# Reading an antibody interface, edit by edit

Our target is a DUF3846 domain-containing protein from Curtobacterium.

Target sequence: MNARESTLQGTREQIGCRLVDVVRLDGRIDAWIDDEGMYAGERNDLATVAAVALGRSRAASPLFGTVLFLTYDEAGDTRSLSPDQYKAVLAAFEHARAALDRAEALTAVFRQQ

Our binder is an antibody Fv, numbered sequentially along each chain.

Starting sequences: VH: QVQLQESGPGLVKPSETLSLTCTVSGFSVSSYILHWVRQAPGKGLEWLGVITSKGKTIYNTPFTSRLTISVDTSKNQFSLKLSSVTAADTAVYYCARERGLALDHWGQGTLVTVSS VL: EIVLTQSPDFQSVTPKEKVTITCRASQSVFDLLHWYQQKPDQSPKLLIKHASQLMSGIPSRFSGSGSGTDFTLTINSLEAEDAATYYCQQAYSLPKTFGQGTKLEIK

Co-folded model of the target and the binder:
């Protein structure tokens, strides 16, 4: 088993699914998702908003299920995030949490009118 | 070299069960999301249902009581059964593979006529 | 369920002209809108996925655009071999649905 095949199998096991897809984000960050997530998983609003903060188009569909953030080297082999990439992902999730909290608060105000 | 091929009887009597098999090559049925779609003569495409790689089935609303989709991993096949057929079920039936949420490979289709 | 309405239903076209087909969704499907070509007596063939991503082997005269509810398939110099019926399909919501189809014929 070559290194790329072993990495792919390991990613499938971490997400807990057989089919995976890759979403390219800024800063050489890839979001790995369950390709069957739309059929089995719930919409992942937190990861969706975080992905937009990391460069995903607002026109692109929401992400579903568990999302794993990884990077890659010059050879294209999947790698764990660098410290700087990890900080960028954490900042994106903090932004996403705050944005979702604000949207929830606004919805509650409109419902009371 | 991904290929899908539908097979089964071309003529089915009203009230009986329409049964089709899709034989695939170039991939494993256990590793992909698989769909059935049909097309009545001269009409558009109608989505029937899907089976995921984990065996979950989801059927289009009009067919929930009549449709069964199943997989036979040992034969690398998946199947459709549609019970209680009428003339309205006359159509070309397609099996298709999903990748990236799109149906990237289709079988050639098989015409099933429901007639006395 | 999400209804997809294509326009036009039918169009007779002169070779080398630009052809535009639209697909309107009854609610947002984001970019999860695909286009298929079906030639007479053939199975459908995936042309474009995710609104604008041209499949390998599909001529560059085909392009797609749009997001949300309004989508367009463009053929930028029609060839005789492009005479076919074209379907949009949304993959955002279950049940999966197709547009009613747009038939292109050559004048």
């Amino acid at each position: 088993m070559n290194a790329r095949e072993s990495t792919l199998q390991g990613t499938r096991e971490q997400i807990g699914c057989r089919l995976v897809d890759v979403v390219r984000l800024d800063g050489r960050i890839d979001a790995w998702i369950d390709d069957e997530g739309m059929y089995a998983g719930e919409r992942n609003d937190l990861a969706t908003v975080a992905a937009v903060a990391l460069g995903r188009s607002r026109a692109a569909s929401p992400l579903f299920g568990t999302v794993l953030f990884l990077t890659y080297d010059e050879a294209g082999d999947t790698r764990s995030l660098s410290p700087d990439q990890y900080k960028a992902v954490l900042a994106a999730f903090e932004h996403a949490r705050a944005a979702l909290d604000r949207a929830e608060a606004l919805t509650a105000v409109f419902r009371q009118q | 070299q991904v290929q899908l091929q539908e097979s089964g009887p071309g003529l089915v009597k009203p009230s009986e069960t329409l049964s089709l098999t899709c034989t695939v090559s170039g991939f494993s049925v256990s590793s992909y999301i698989l769909h059935w779609v049909r097309q009545a003569p001269g009409k558009g495409l109608e989505w029937l249902g899907v089976i995921t790689s984990k065996g979950k089935t989801i059927y289009n609303t009009p067919f929930t009581s009549r449709l069964t989709i199943s997989v036979d991993t040992s034969k690398n096949q998946f199947s459709l059964k549609l019970s209680s057929v009428t003339a309205a079920d006359t159509a070309v039936y397609y099996c298709a593979r999903e990748r990236g949420l799109a149906l990237d490979h289709w079988g050639q289709g098989t015409l099933v006529t429901v007639s006395s | 369920e999400i209804v997809l309405t294509q326009s036009p239903d039918f169009q007779s076209v002169t070779p080398k002209e630009k052809v535009t087909i639209t697909c309107r969704a009854s609610q947002s499907v984001f970019d999860l809108l695909h286009w298929y070509q079906q030639k007479p007596d053939q199975s459908p063939k995936l042309l474009i996925k995710h609104a604008s991503q041209l499949m390998s082997g599909i001529p560059s005269r085909f392009s797609g655009s749009g997001s949300g509810t309004d989508f367009t398939l463009t053929i930028n110099s029609l060839e005789a071999e492009d005479a076919a019926t074209y379907y949009c399909q949304q993959a955002y919501s279950l049940p999966k649905t197709f547009g009613q189809g747009t038939k292109l014929e050559i004048k």

The site has three parts. Target Met38 and Tyr39 sit on a helix, just after the acidic Asp35 and Glu36. A loop and strand run from Gly16 to Asp21, and another loop from Arg58 to Pro62. All the structures and binding outcomes we discuss come from a structure prediction model, not from measurement.

## 1. Heavy-chain Ser53→Thr, light-chain Phe30→Tyr

We begin with the starting design as the current lead. Heavy-chain Ser53, in CDR-H2, hydrogen-bonds to target Glu36, while light-chain Phe30, in CDR-L1, lies against target Ala60, Ser61 and Pro62.

The mutant ranks about level, so neither edit stays. Threonine adds packing on target Glu36 and tyrosine reaches Ala59, but these conservative changes apparently matter little.

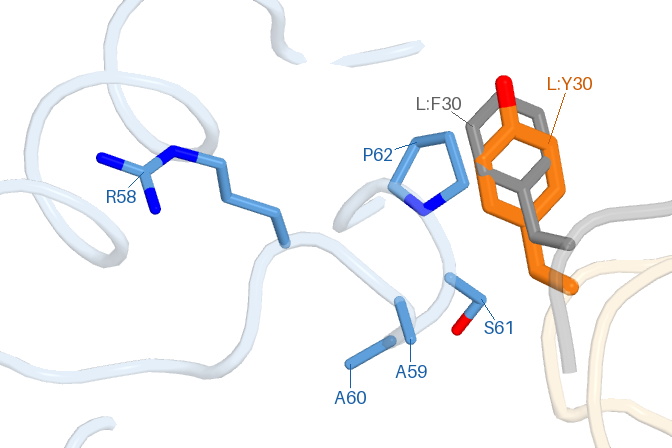
Light-chain Phe30→Tyr appears beside target Arg58 to Pro62, with the old side chain gray, the new one orange and target residues blue. These views use one predicted model apiece and draw its polar contacts as dashes; the discussion ignores those that don't recur across predictions.

## 2. Heavy-chain Gly100→His, light-chain Phe30→Tyr

Now the same light-chain edit, against the same loop, accompanies one in CDR-H3, where Gly100 only grazes target Asp35.

We get a predicted gain, and both edits go forward. Histidine packs against target Asp21 and hydrogen-bonds to it, while tyrosine keeps phenylalanine's contacts. Giving that carboxylate a partner is the likelier explanation, although the histidine is not tested alone.

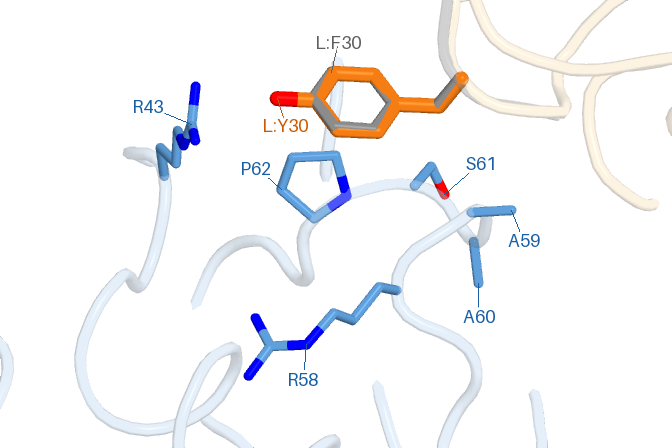
Light-chain Phe30→Tyr is shown with target Arg43 and Arg58 to Pro62.

## 3. Heavy-chain Ser53→Ala

This serine bonds to target Glu36 through both backbone and side chain. What happens without its hydroxyl?

Predicted binding is essentially unchanged, and we keep serine. Alanine retains the backbone bond, which suggests the hydroxyl is dispensable.

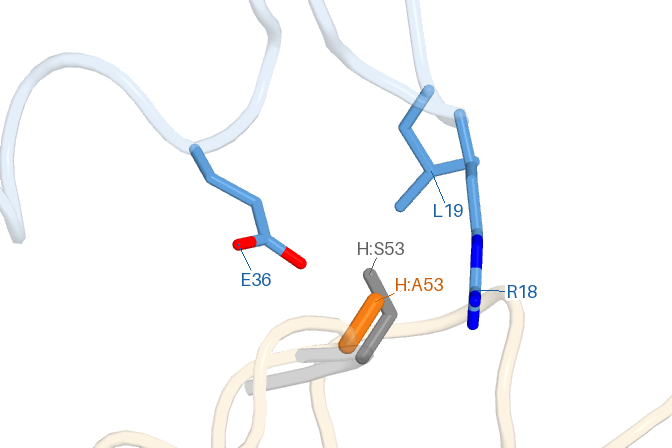
Heavy-chain Ser53→Ala is shown with target Arg18, Leu19 and Glu36.

## 4. Heavy-chain Leu101→Lys

In CDR-H3, Leu101 rests against target Met38.

The edit is predicted to boost binding and joins the current lead. Lysine still touches Met38, though light-chain Leu32 no longer does. Heavy-chain Tyr32 and Arg99 now meet target Leu19, and the arginine bonds to the backbone of target Val20. The benefit may therefore be indirect, with the loop settling better against the strand.

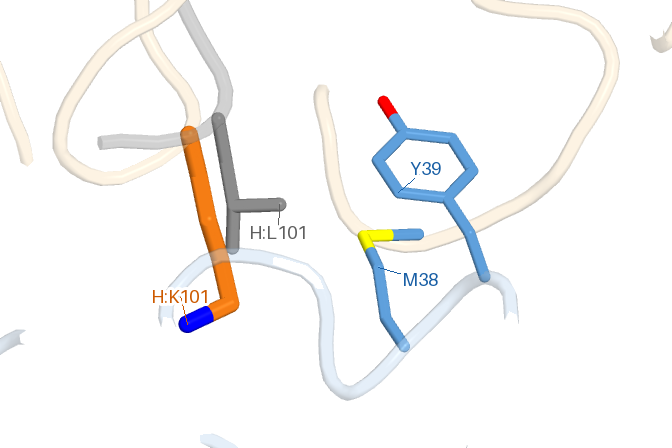
Heavy-chain Leu101→Lys is shown with target Met38 and Tyr39.

## 5. Heavy-chain Ser30→Glu, Ile33→Trp, Arg99→Glu

In CDR-H1, Ser30's backbone bonds to target Arg18, and Ile33 touches target Glu36 and Tyr39. Heavy-chain Arg99, besides holding the strand, forms a salt bridge with target Asp35.

The predicted loss is large. Heavy-chain Glu30 gains a salt bridge to target Arg18 and tryptophan keeps isoleucine's partners, but Glu99 makes no lasting contact, and three CDR-H2 contacts with target Tyr39 disappear. Charge reversal beside an aspartate and tryptophan's bulk are both plausible causes.

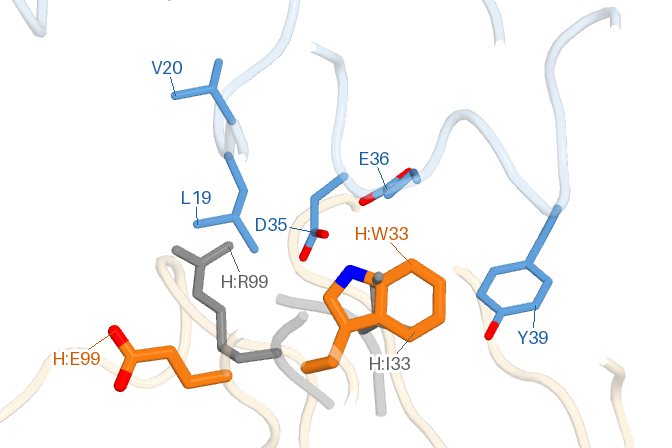
Heavy-chain Ile33→Trp and Arg99→Glu are shown with target Leu19, Val20, Asp35, Glu36 and Tyr39.

## 6. Heavy-chain Glu98→Leu and His100→Gly, light-chain Tyr30→Phe

In CDR-H3, Glu98 hydrogen-bonds to target Tyr39, and His100 to target Asp21 and Asp35. Light-chain Tyr30 covers target Ala59 to Pro62.

This mutant ranks far lower. It cannot be placed reliably on the target, so we have no new contacts to read. Removing two polar anchors together may be responsible.

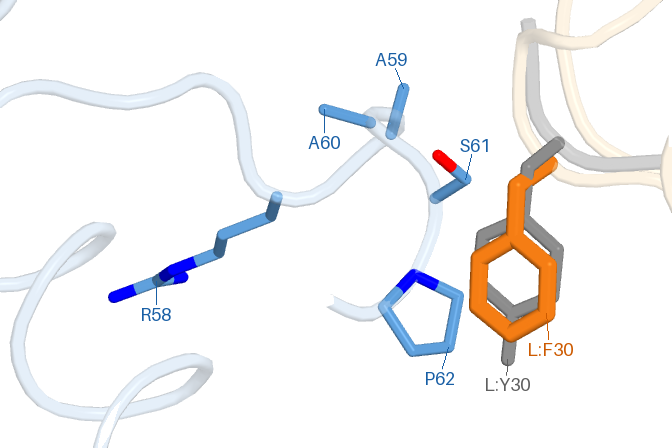
Light-chain Tyr30→Phe is shown with target Arg58 to Pro62.

## 7. Heavy-chain Ile33→Arg, light-chain Asp31→Pro

Heavy-chain Ile33 sits against target Glu36 and Tyr39. Light-chain Asp31 touches target Ala59 and Ala60, bonding to the former backbone to backbone.

The predicted effect is strongly negative, and the binding geometry becomes uncertain. Proline lacks a backbone NH, and arginine puts charge into a packing position. Either could be at fault.

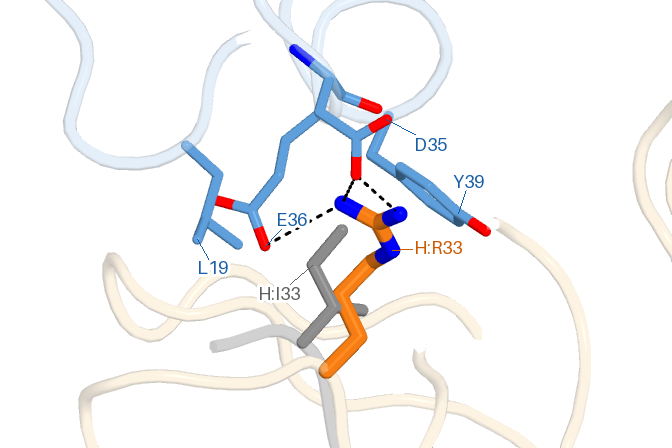
Heavy-chain Ile33→Arg is shown with target Leu19, Asp35, Glu36 and Tyr39.

## 8. Heavy-chain Tyr32→Phe and Lys54→Asn, light-chain Leu94→Phe

Heavy-chain Tyr32 touches target Leu19, and heavy-chain Lys54 bonds to target Gly16's backbone. In CDR-L3, Leu94 meets target Tyr39.

The ranking hardly moves, so the current lead stands. Both phenylalanines preserve the packing, while asparagine loses the bond. Light-chain Lys96 leaves target Tyr39, and light-chain Leu32 regains target Met38. These positions seem tolerant, unless the effects cancel.

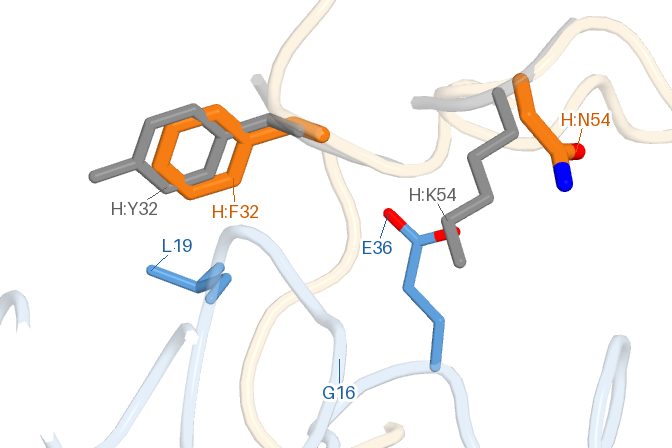
Heavy-chain Tyr32→Phe and Lys54→Asn are shown with target Gly16, Leu19 and Glu36.

## 9. Heavy-chain Arg99→Gly, light-chain Ser52→Asn

Recall that heavy-chain Arg99 engages target Leu19, Val20 and Asp35. Ser52, in CDR-L2, has no stable target contact.

The pair is predicted to diminish binding. Neither new residue holds the target, heavy-chain Tyr32 leaves target Leu19, and heavy-chain His100 loses its backbone bond to target Asp35. The missing arginine is the likelier cause.

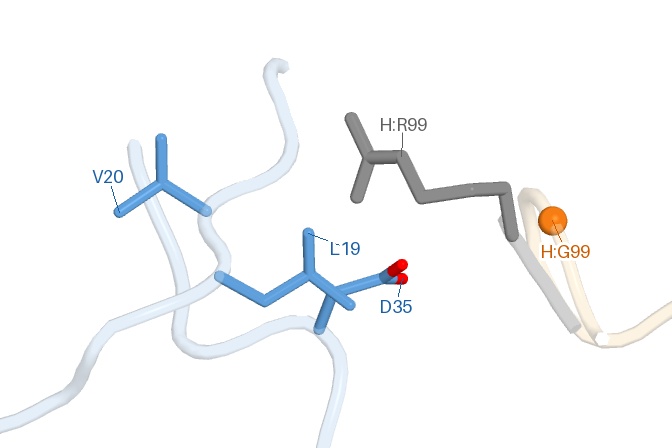
Heavy-chain Arg99→Gly is shown with target Leu19, Val20 and Asp35.

## 10. Heavy-chain Thr52→Glu, Ser53→Lys, Arg99→Met

In CDR-H2, Thr52 touches target Tyr39, and Ser53 bonds to target Arg18 and Glu36. Heavy-chain Arg99 links the target's strand and Asp35.

By the score, this mutant is far inferior. Glutamate lands near target Glu36, like charge against like, and methionine finds no steady partner. New salt bridges, from heavy-chain Lys53 and Lys101 to target Asp35 and Asp21 respectively, apparently cannot compensate.

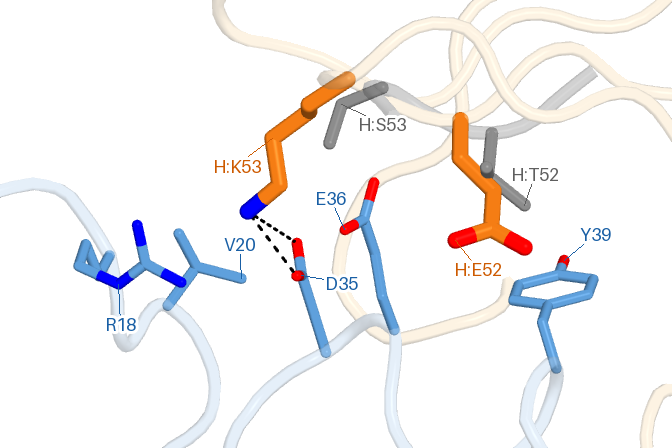
Heavy-chain Ser53→Lys and Thr52→Glu are shown with target Arg18, Val20, Asp35, Glu36 and Tyr39.

## 11. Heavy-chain His100→Gly, Lys101→Leu

Here two starting residues return, replacing the histidine at target Asp21 and Asp35 and the lysine at target Met38.

We see a large predicted loss. Glycine drops the histidine's contacts. Leucine still meets Met38, but heavy-chain Tyr32 and Arg99 release the strand. With light-chain Tyr30 still present, this supports CDR-H3 as the source of our earlier gains.

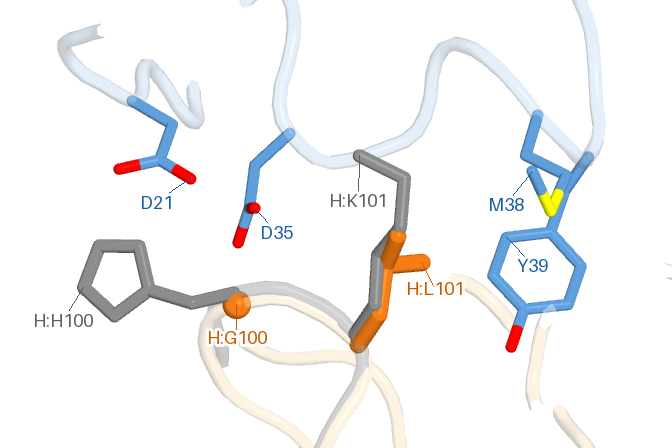
Heavy-chain His100→Gly and Lys101→Leu are shown with target Asp21, Asp35, Met38 and Tyr39.

## 12. Heavy-chain Lys54→His, Glu98→Ile, Arg99→His

The outgoing residues hydrogen-bond to target Gly16, Tyr39 and Val20, respectively, and the arginine also pairs with target Asp35.

The mutant ranks much lower, with no dependable placement on the target. Since heavy-chain position 54 changes without a net cost in mutant 8, suspicion falls mainly on the CDR-H3 edits.

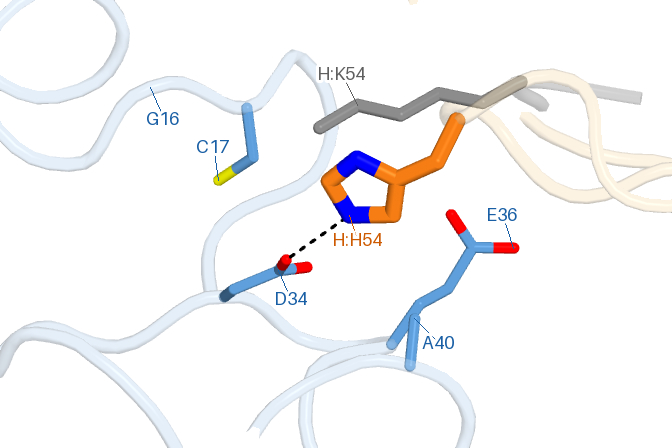
Heavy-chain Lys54→His is shown with target Gly16, Cys17, Asp34, Glu36 and Ala40.

## 13. Heavy-chain Phe27→Ile and Ser31→Met, light-chain Leu94→Pro

In CDR-H1, Phe27 has no regular target contact, and Ser31 just brushes target Leu19. Light-chain Leu94 lies against target Tyr39.

The predicted effect is positive, and all three edits enter the current lead. Methionine packs against target Arg18 and Leu19, proline against Met38 and Tyr39, and the new isoleucine remains unengaged. Heavy-chain Ile33 shifts from target Tyr39 to Leu19, which heavy-chain Tyr32 vacates, and light-chain Lys96 reaches target Met38. Broader nonpolar packing probably helps, but we cannot credit any single edit.

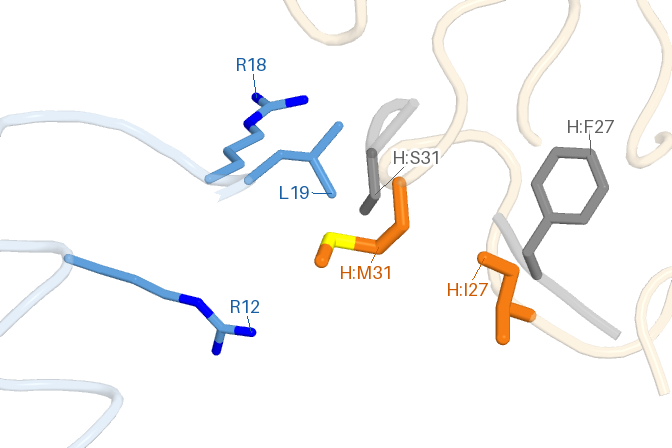
Heavy-chain Ser31→Met and Phe27→Ile are shown with target Arg12, Arg18 and Leu19.

## 14. Heavy-chain Val50→Tyr

Val50, in CDR-H2, is one of several compact side chains around target Tyr39.

The edit is predicted to diminish binding sharply. The new ring still touches Tyr39, as heavy-chain Ile33 does again, but heavy-chain Thr52 loses it. Heavy-chain Met31 and Ile33 also leave target Leu19. The extra bulk seems to displace its neighbors.

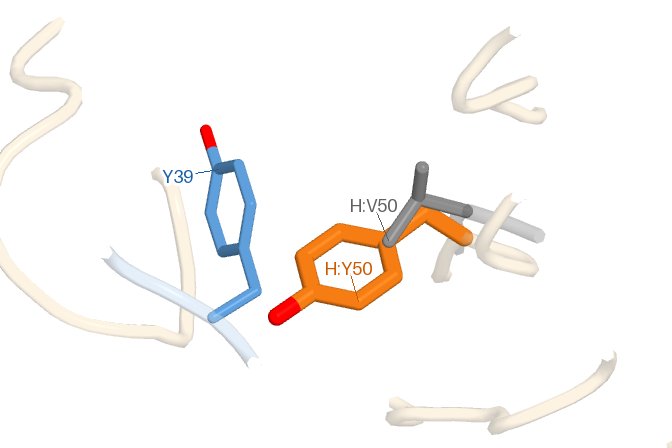
Heavy-chain Val50→Tyr is shown with target Tyr39.

## 15. Heavy-chain Glu98→Met

This glutamate both packs against target Tyr39 and hydrogen-bonds to it.

Replacing it brings a large predicted loss. Methionine keeps the packing without the bond, and light-chain Lys96 loses its own bond to that tyrosine. Because this edit comes alone, we have good reason to infer that the carboxylate matters, perhaps by organizing a polar network.

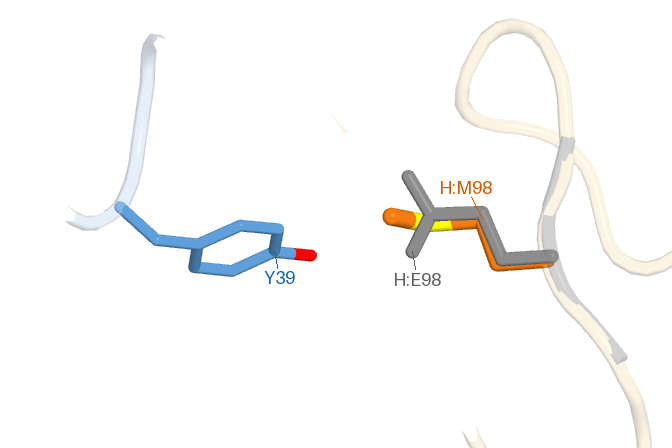
Heavy-chain Glu98→Met is shown with target Tyr39.

## 16. Heavy-chain Ser53→Arg, Glu98→Val

The serine bonds to target Arg18 and Glu36, and the glutamate to target Tyr39.

This mutant is far inferior by the score, and its position on the target is unresolved. Losing the glutamate could suffice, given mutant 15, so we cannot judge the arginine separately.

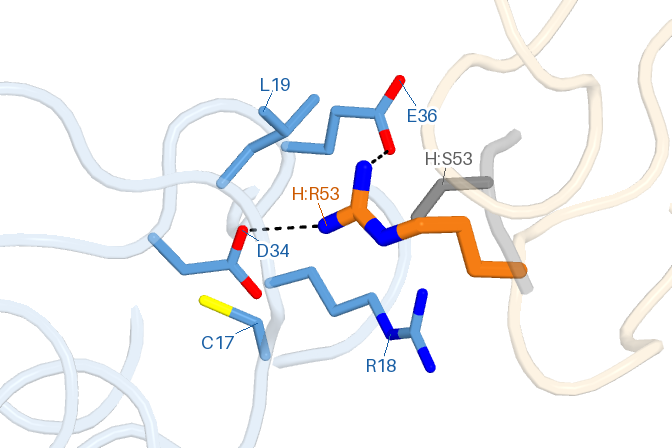
Heavy-chain Ser53→Arg is shown with target Cys17, Arg18, Leu19, Asp34 and Glu36.

## What this target wants

Our best design is mutant 13, which ranks far higher than the start and has a confidently predicted interface. It carries heavy-chain Phe27→Ile, Ser31→Met, Gly100→His and Leu101→Lys, with light-chain Phe30→Tyr and Leu94→Pro.

Final sequences: VH: QVQLQESGPGLVKPSETLSLTCTVSGISVSMYILHWVRQAPGKGLEWLGVITSKGKTIYNTPFTSRLTISVDTSKNQFSLKLSSVTAADTAVYYCARERHKALDHWGQGTLVTVSS VL: EIVLTQSPDFQSVTPKEKVTITCRASQSVYDLLHWYQQKPDQSPKLLIKHASQLMSGIPSRFSGSGSGTDFTLTINSLEAEDAATYYCQQAYSPPKTFGQGTKLEIK

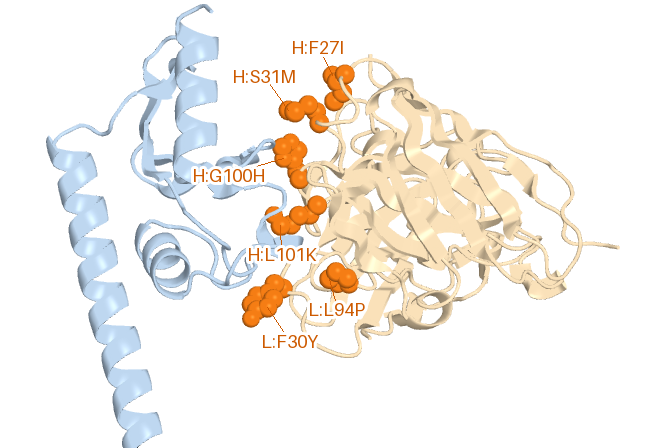
The whole final complex shows the target in pale blue, the binder in pale orange and side chains that differ from the start as orange spheres.

Above all, the predictions favor a polar CDR-H3: glutamate at heavy-chain 98 for target Tyr39, arginine at 99 for target Asp35 and the strand, and histidine at 100 for target Asp21. They prefer lysine to leucine at heavy-chain 101, probably for indirect reasons.

Around that core, they favor compact side chains near target Tyr39, especially heavy-chain Val50. The best model adds nonpolar packing from heavy-chain Met31 and Ile33 on target Leu19, and from light-chain Pro94 on target Met38. It also keeps an aromatic ring at light-chain 30 and backbone bonds from heavy-chain Ser53 and light-chain Asp31.

The predictions argue against crowding target Tyr39 or replacing its glutamate partner with a hydrophobic residue. More tentatively, since those edits come in groups, they disfavor removing heavy-chain Arg99 or adding acidic side chains beside target Asp35 and Glu36.